Nanobody design against a Limimaricola antitoxin-like protein

The site on this target, an antitoxin Xre/MbcA/ParS-like toxin-binding domain-containing protein from Limimaricola, posed a mixed chemical problem. Its helices and loops presented aromatic and aliphatic side chains beside charged residues and exposed backbone, so a binder had to cover greasy surface without leaving polar groups buried and unpaired.

Target sequence: MTAQDLIRPDGTVALDALLAGLGLTEAELALALGMSQNSLATPPRSIALASQRKLRDFVEILMTVVPWAGSLPQAFDWFSTQPLASFGNRTAADLVRKGRAEAVKSHISRIAIGEYA

Starting nanobody: QWQLVESGGGLVQAGGSLRLSCTASGFTVSSYPMGWYRQTAGNEREWVAAILDNGLTSYADSVKGRFTISRDNAKNTVYLQMNSLKPEDTAVYYCAAIEPVKGKFGSQKRYWGQGTPVTVSS

This is the structural model for those sequences.
Amino acid sequence: MTAQDLIRPDGTVALDALLAGLGLTEAELALALGMSQNSLATPPRSIALASQRKLRDFVEILMTVVPWAGSLPQAFDWFSTQPLASFGNRTAADLVRKGRAEAVKSHISRIAIGEYA
Amino acid sequence: QWQLVESGGGLVQAGGSLRLSCTASGFTVSSYPMGWYRQTAGNEREWVAAILDNGLTSYADSVKGRFTISRDNAKNTVYLQMNSLKPEDTAVYYCAAIEPVKGKFGSQKRYWGQGTPVTVSS
């Protein structure tokens, strides 16, 4: 599964494809991202800009980790459960729920290029 | 196998611009994280910029707003556009490709080019 499979040409997240790839319900995804379930129940083009941004940030984070994790569900397990020492052992999910997706993206980009070593 | 060839370095006056190129063979540049690094004599190699396989870009604080990393998939080439150059940007610039090794996030094999020297005169 590639980022192109998850992000439509108009820039919206293909929510059904994402949920299927993760093996999650809308409710489970909403809980993980700190969104209301109603935010995800509308048609993708009706989803608010802030919710679309959070979904895109999420997809970008997962797709950065997938080459190491091996699959989208395994990348989500990392996202949900891996303590990040640089952030007081909070998970990427904790940070995204608090609006800190850019800090996560910066952190994983540095790991991906080996800068931390 | 995997090879990287940098080009575009040279001598330029402060305030000037250069564009560095890194042409890859043996792999597709859009499939792997790619980065630019630089090294001055007597110092360790310093990260400058990266472009991930998913298109996310990132920059060292010292070059933000002045340098832009990009790629041209048809030419299998990654670029570093360097504007507003300063004498402290003088270094040998290296392209790197990252081959993820499945497992712990960040486990990897890294491939380097030969480097291209850049001199910024005051």

Residues are numbered sequentially along each chain, not by an antibody scheme. The structures and binding effects all came from computation, so they are plausible estimates rather than measurements.

In the starting model, the binder's CDR3 lay against target W68 and its neighbours, CDR2 reached target E60, T64 and S109, and framework and CDR residues met around target I113. Each mutant was compared with the parent, meaning the best design up to that point.

1. L56R+Q108I was predicted to be advantageous and became the parent. In CDR2, L56 had simply rested against target E60, whereas arginine formed a salt bridge with it, despite the like charge of target K105 nearby. In CDR3, Q108 gave up a hydrogen bond to the backbone of target A112, and the isoleucine only grazed target W68, I111 and G114. The new ion pair was an appealing explanation, but the mutations were not tested separately.

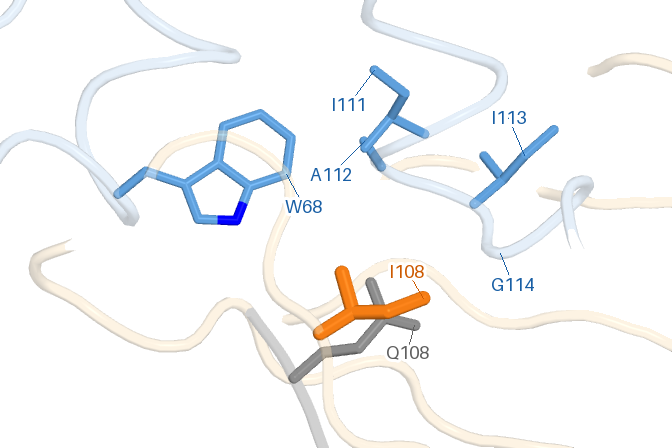
Binder Q108I, with the old side chain in gray, the new one in orange, and target W68, I111, A112, I113 and G114 in blue. Throughout, dashed lines are the polar contacts of just the one model drawn; the text counts only contacts that most of the models share.

2. P100V was predicted to be severely damaging. The CDR3 proline had nestled against target P67 and W68, and with valine the nanobody could not be placed reliably. Since valine is also small and nonpolar, the loss probably reflected the shape of the proline ring or its restraint on the loop backbone.

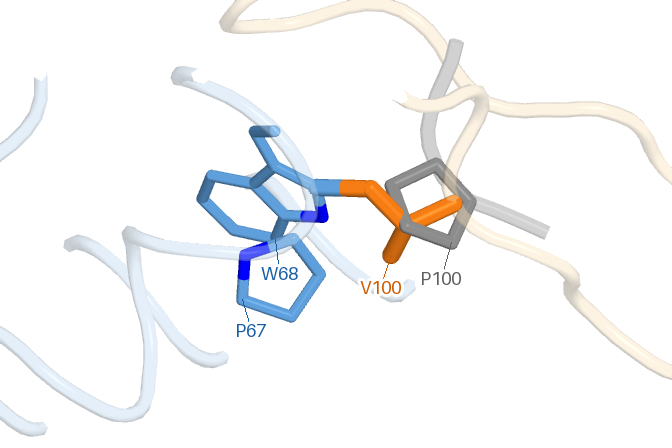
Binder P100V beside target P67 and W68.

3. G103M+K104R underperformed the parent in silico. In CDR3, M103 kept the main-chain hydrogen bond to target W68, and R104 brushed that residue as lightly as the lysine had. Elsewhere some hydrogen bonds changed, while binder L52 lost its packing against target I113 and binder F105 against target I108. Replacing glycine may have strained the loop, but the local contacts did not explain the result.

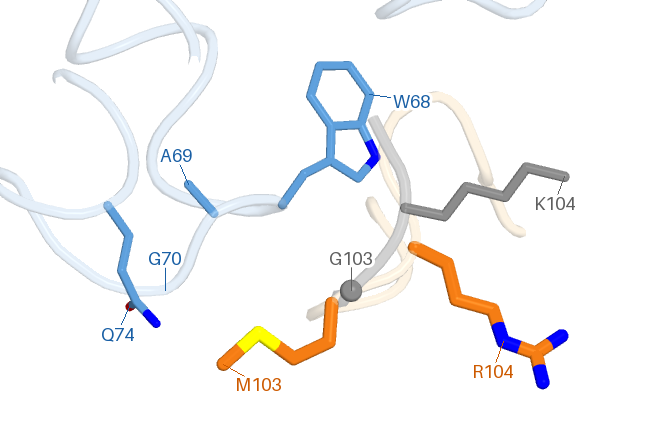
Binder G103M+K104R near target W68, A69, G70 and Q74.

4. I98L+R110K was predicted to be tolerated, with no gain, so the parent stayed. In CDR3, leucine covered target I113 just as isoleucine had. Binder R110 had hydrogen-bonded to the backbone of target G114 and Y116, whereas lysine found no lasting partner. Those bonds therefore seemed dispensable, at least while a long, positive side chain remained.

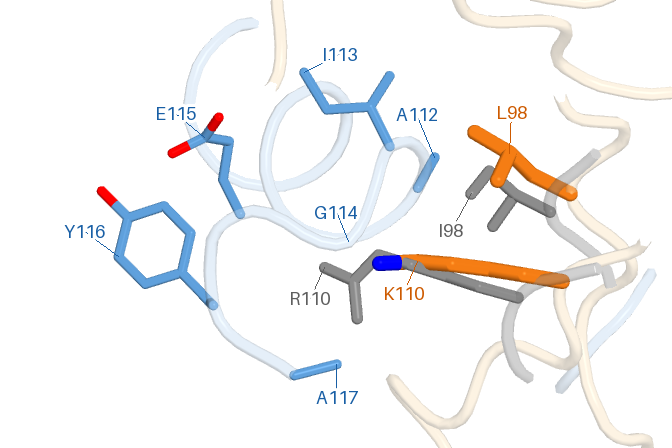
Binder I98L+R110K along the target segment from A112 to A117.

5. P33K+S58N+I98F was expected to hurt badly. In the parent, P33 of CDR1 and S58 of CDR2 had skimmed target I113, while binder I98 packed against it. The mutant gave no trustworthy complex. Lysine or phenylalanine could have crowded this shared space, although the three mutations together left the cause open.

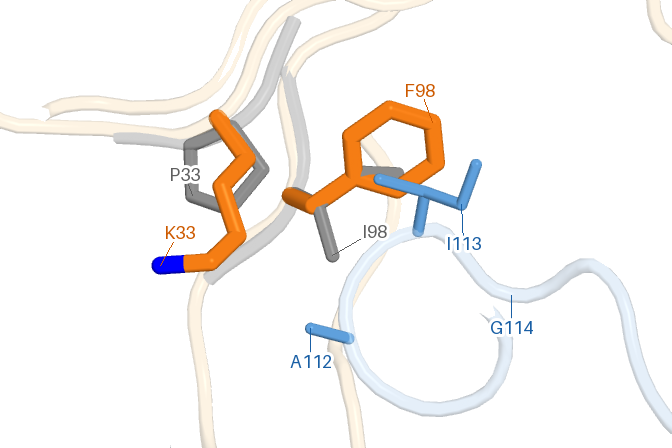
Binder P33K and I98F around target A112, I113 and G114.

6. S107Y came out level with the parent in silico and was not retained. This CDR3 residue hydrogen-bonded to target W68 through its own backbone, and tyrosine preserved the bond. A main-chain interaction can be indifferent to side-chain size, which probably explained why the ring made so little difference.

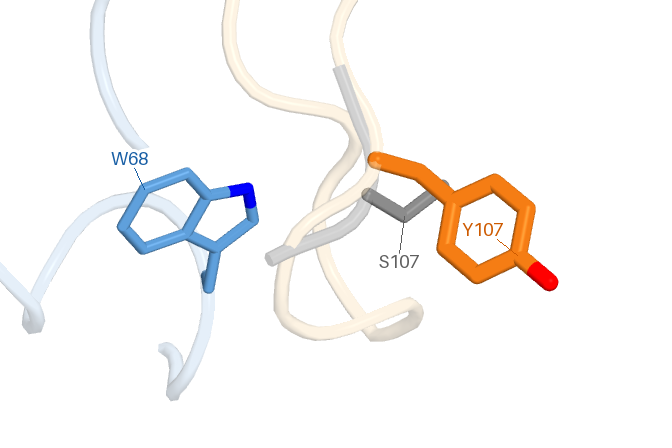
Binder S107Y next to target W68.

7. P100W+K102L+S107V was predicted to destabilize the complex greatly. Binder P100 had lain against target P67 and W68, K102 against target G70, and the S107 backbone had bonded to target W68. No dependable arrangement emerged for the mutant. Losing the proline could have sufficed, as mutant 2 suggested, so little could be learned about the other two mutations.

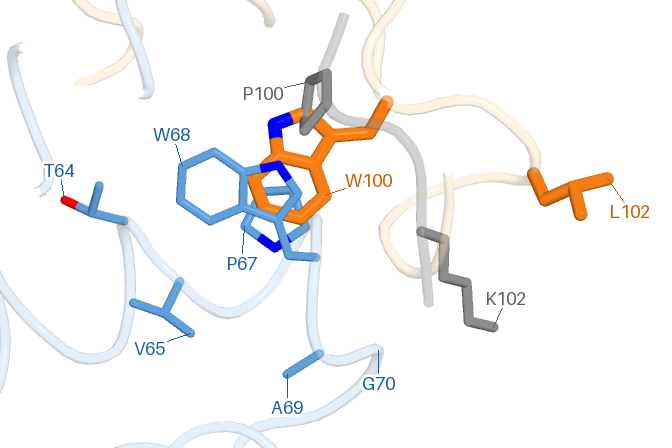
Binder P100W and K102L laid onto the parent's pose, with target T64, V65 and P67 through G70.

8. S58N outperformed the parent in silico and was carried forward. Serine had hardly reached target I113, whereas the longer asparagine packed against it, although binder Y37 lost a hydrogen bond to the backbone of target G114. Fuller coverage of the isoleucine was the likely benefit. This also shifted suspicion in mutant 5 toward P33K or I98F.

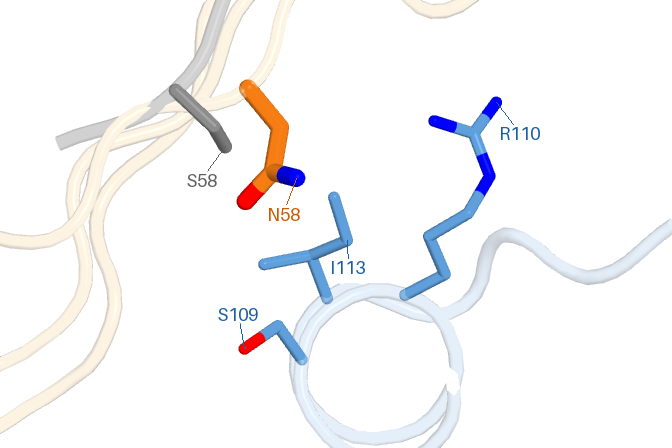
Binder S58N with target S109, R110 and I113.

9. T57I+F105W was predicted to be neutral and left the parent in place. Neither residue at CDR2 position 57 engaged the target consistently. In CDR3, F105 had sat among target V65, W68, W78 and I111; tryptophan left V65, kept the others and reached target Q82 and I108. The hydrophobic patch apparently had room for the larger ring, but binder K102 came off target G70.

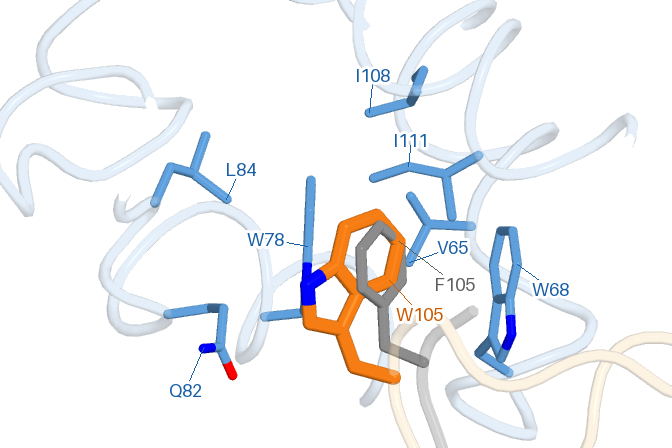
Binder F105W among target V65, W68, W78, Q82, L84, I108 and I111.

10. R56L+I108V underperformed by a wide margin in silico. In this parent, binder R56 formed its salt bridge with target E102, lay along target K105 and hydrogen-bonded to target S109. Leucine kept only the packing on K105. Binder V108 settled against target I113 and G114, which isoleucine had merely brushed, but binder G103 lost its main-chain bond to target W68. Losing the arginine's polar contacts seemed the likelier cause, though the valine could have contributed.

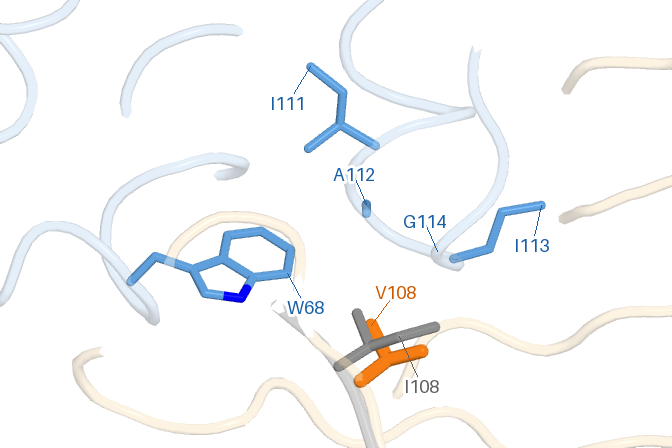
Binder I108V near target W68 and I111 through G114.

11. K102M+R110T was predicted to be highly damaging. Binder K102 had leaned on target G70, and binder R110 had hydrogen-bonded to the backbone of target I113 and G114. The mutant's position was too uncertain to read contacts from. Both mutations removed positive charge from CDR3, and either might have been responsible.

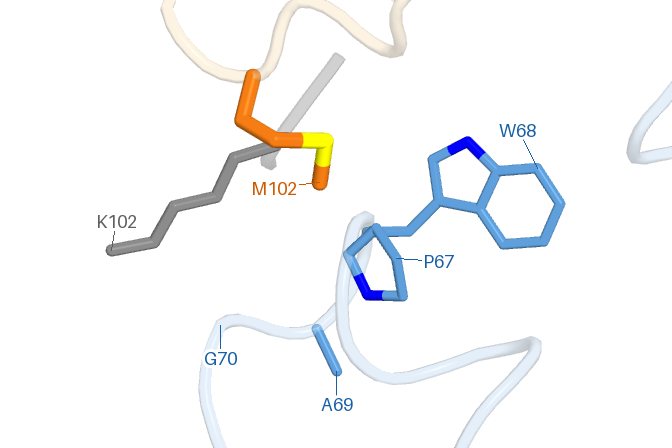
Binder K102M laid onto the parent's pose, with target P67, W68, A69 and G70.

12. S107G was expected to hurt binding. The backbone hydrogen bond to target W68 survived, and binder I108 gained packing on target G114, while binder K102 slipped from target G70. Given that tyrosine had been tolerated here, the trouble was plausibly glycine's flexibility, which makes a loop more costly to order.

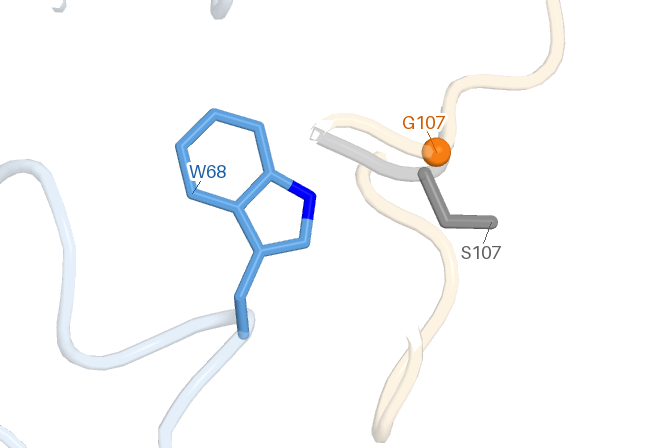
Binder S107G beside target W68.

13. P33N+D53S+F105W was predicted to stabilize the complex and became the parent. In CDR1, proline had made only glancing contact with target A112 and I113, whereas asparagine hydrogen-bonded to the A112 backbone. CDR2 position 53 had no persistent contact before or after. Binder W105 packed against target W68, W78 and I111, without phenylalanine's contact to V65, and binder I108 closed onto target A112 and G114. Because F105W had brought no gain alongside T57I, the new hydrogen bond was a reasonable candidate, but it was never isolated.

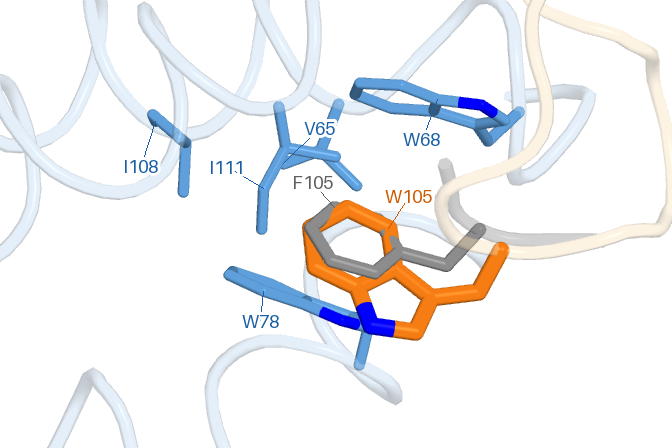
Binder F105W with target V65, W68, W78, I108 and I111.

14. I98L+S107T+R110D fell far short of the parent in silico. Binder L98 still covered target I113, and T107 kept the backbone bond to target W68, but aspartate lost the arginine's bond to the backbone of target G114. The nanobody moved, and its L52 and N58 no longer packed on target I113. Since I98L had been tolerated in mutant 4, charge reversal was the leading suspect.

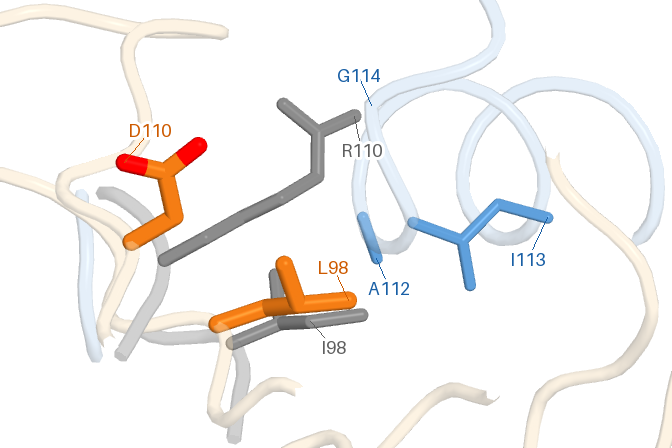
Binder I98L and R110D near target A112, I113 and G114.

15. R56G+I108N+R110D was predicted to be strongly destabilizing. It removed the arginine that paired with target E102, the isoleucine that covered target A112 and G114, and the arginine that bonded to the G114 backbone. No credible binding geometry remained. With charge and packing altered together, the damage could not be apportioned.

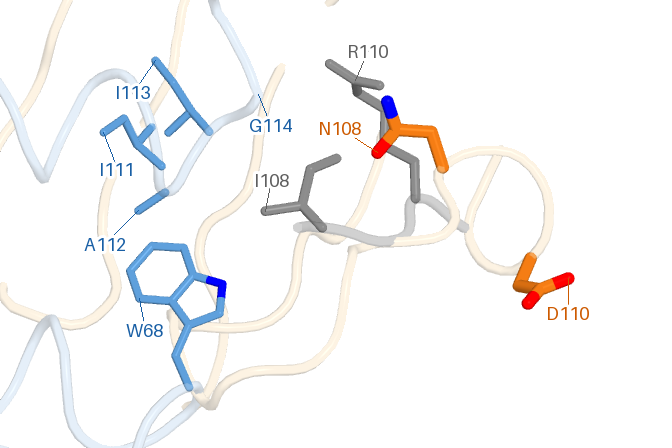
Binder I108N and R110D laid onto the parent's pose, with target W68 and I111 through G114.

16. R110A was expected to hurt severely. Alanine could not replace the arginine's hydrogen bond to the backbone of target G114, and the nanobody shifted on the target. This single mutation tied a large predicted loss to binder position 110. Lysine had been tolerated in an earlier parent without a steady contact, so positive charge or side-chain length probably mattered more than that particular bond.

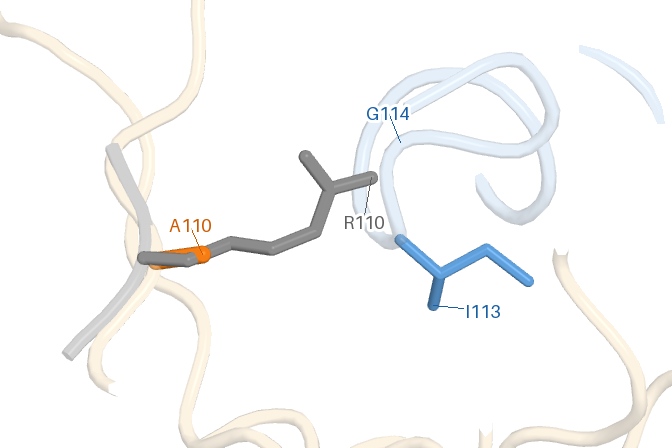
Binder R110A beside target I113 and G114.

The best design was mutant 13, which carried P33N+D53S+L56R+S58N+F105W+Q108I relative to the start. It far outperformed the starting nanobody in silico, although its interface was predicted with only moderate confidence.

Final nanobody: QWQLVESGGGLVQAGGSLRLSCTASGFTVSSYNMGWYRQTAGNEREWVAAILSNGRTNYADSVKGRFTISRDNAKNTVYLQMNSLKPEDTAVYYCAAIEPVKGKWGSIKRYWGQGTPVTVSS

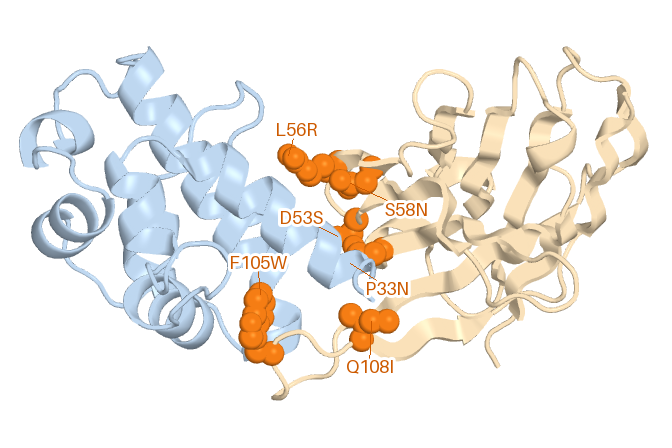
The whole final complex, with the target in pale blue, the binder in pale orange and the side chains that differ from the start as orange spheres.

Overall, the predictions favored a binder that surrounded target I113 and laid CDR3 against target W68. Around I113, binder W47, A50, L52, N58 and an aliphatic residue at 98 supplied packing, while binder N33 and Y37 hydrogen-bonded to the target backbone and binder I108 lay alongside. At W68, the favored binder had proline at 100, an aromatic ring at 105, and main-chain hydrogen bonds from 103 and 107. It also carried arginine at 56, within reach of a target glutamate, and a long, positive side chain at 110.

The clearest things to avoid, on these predictions, were replacing binder P100, putting glycine at 107, and placing a short or acidic residue at 110. Bulky residues at binder positions 33 and 98, and the loss of binder R56 or G103, were also disfavored, although that evidence came only from combined mutations.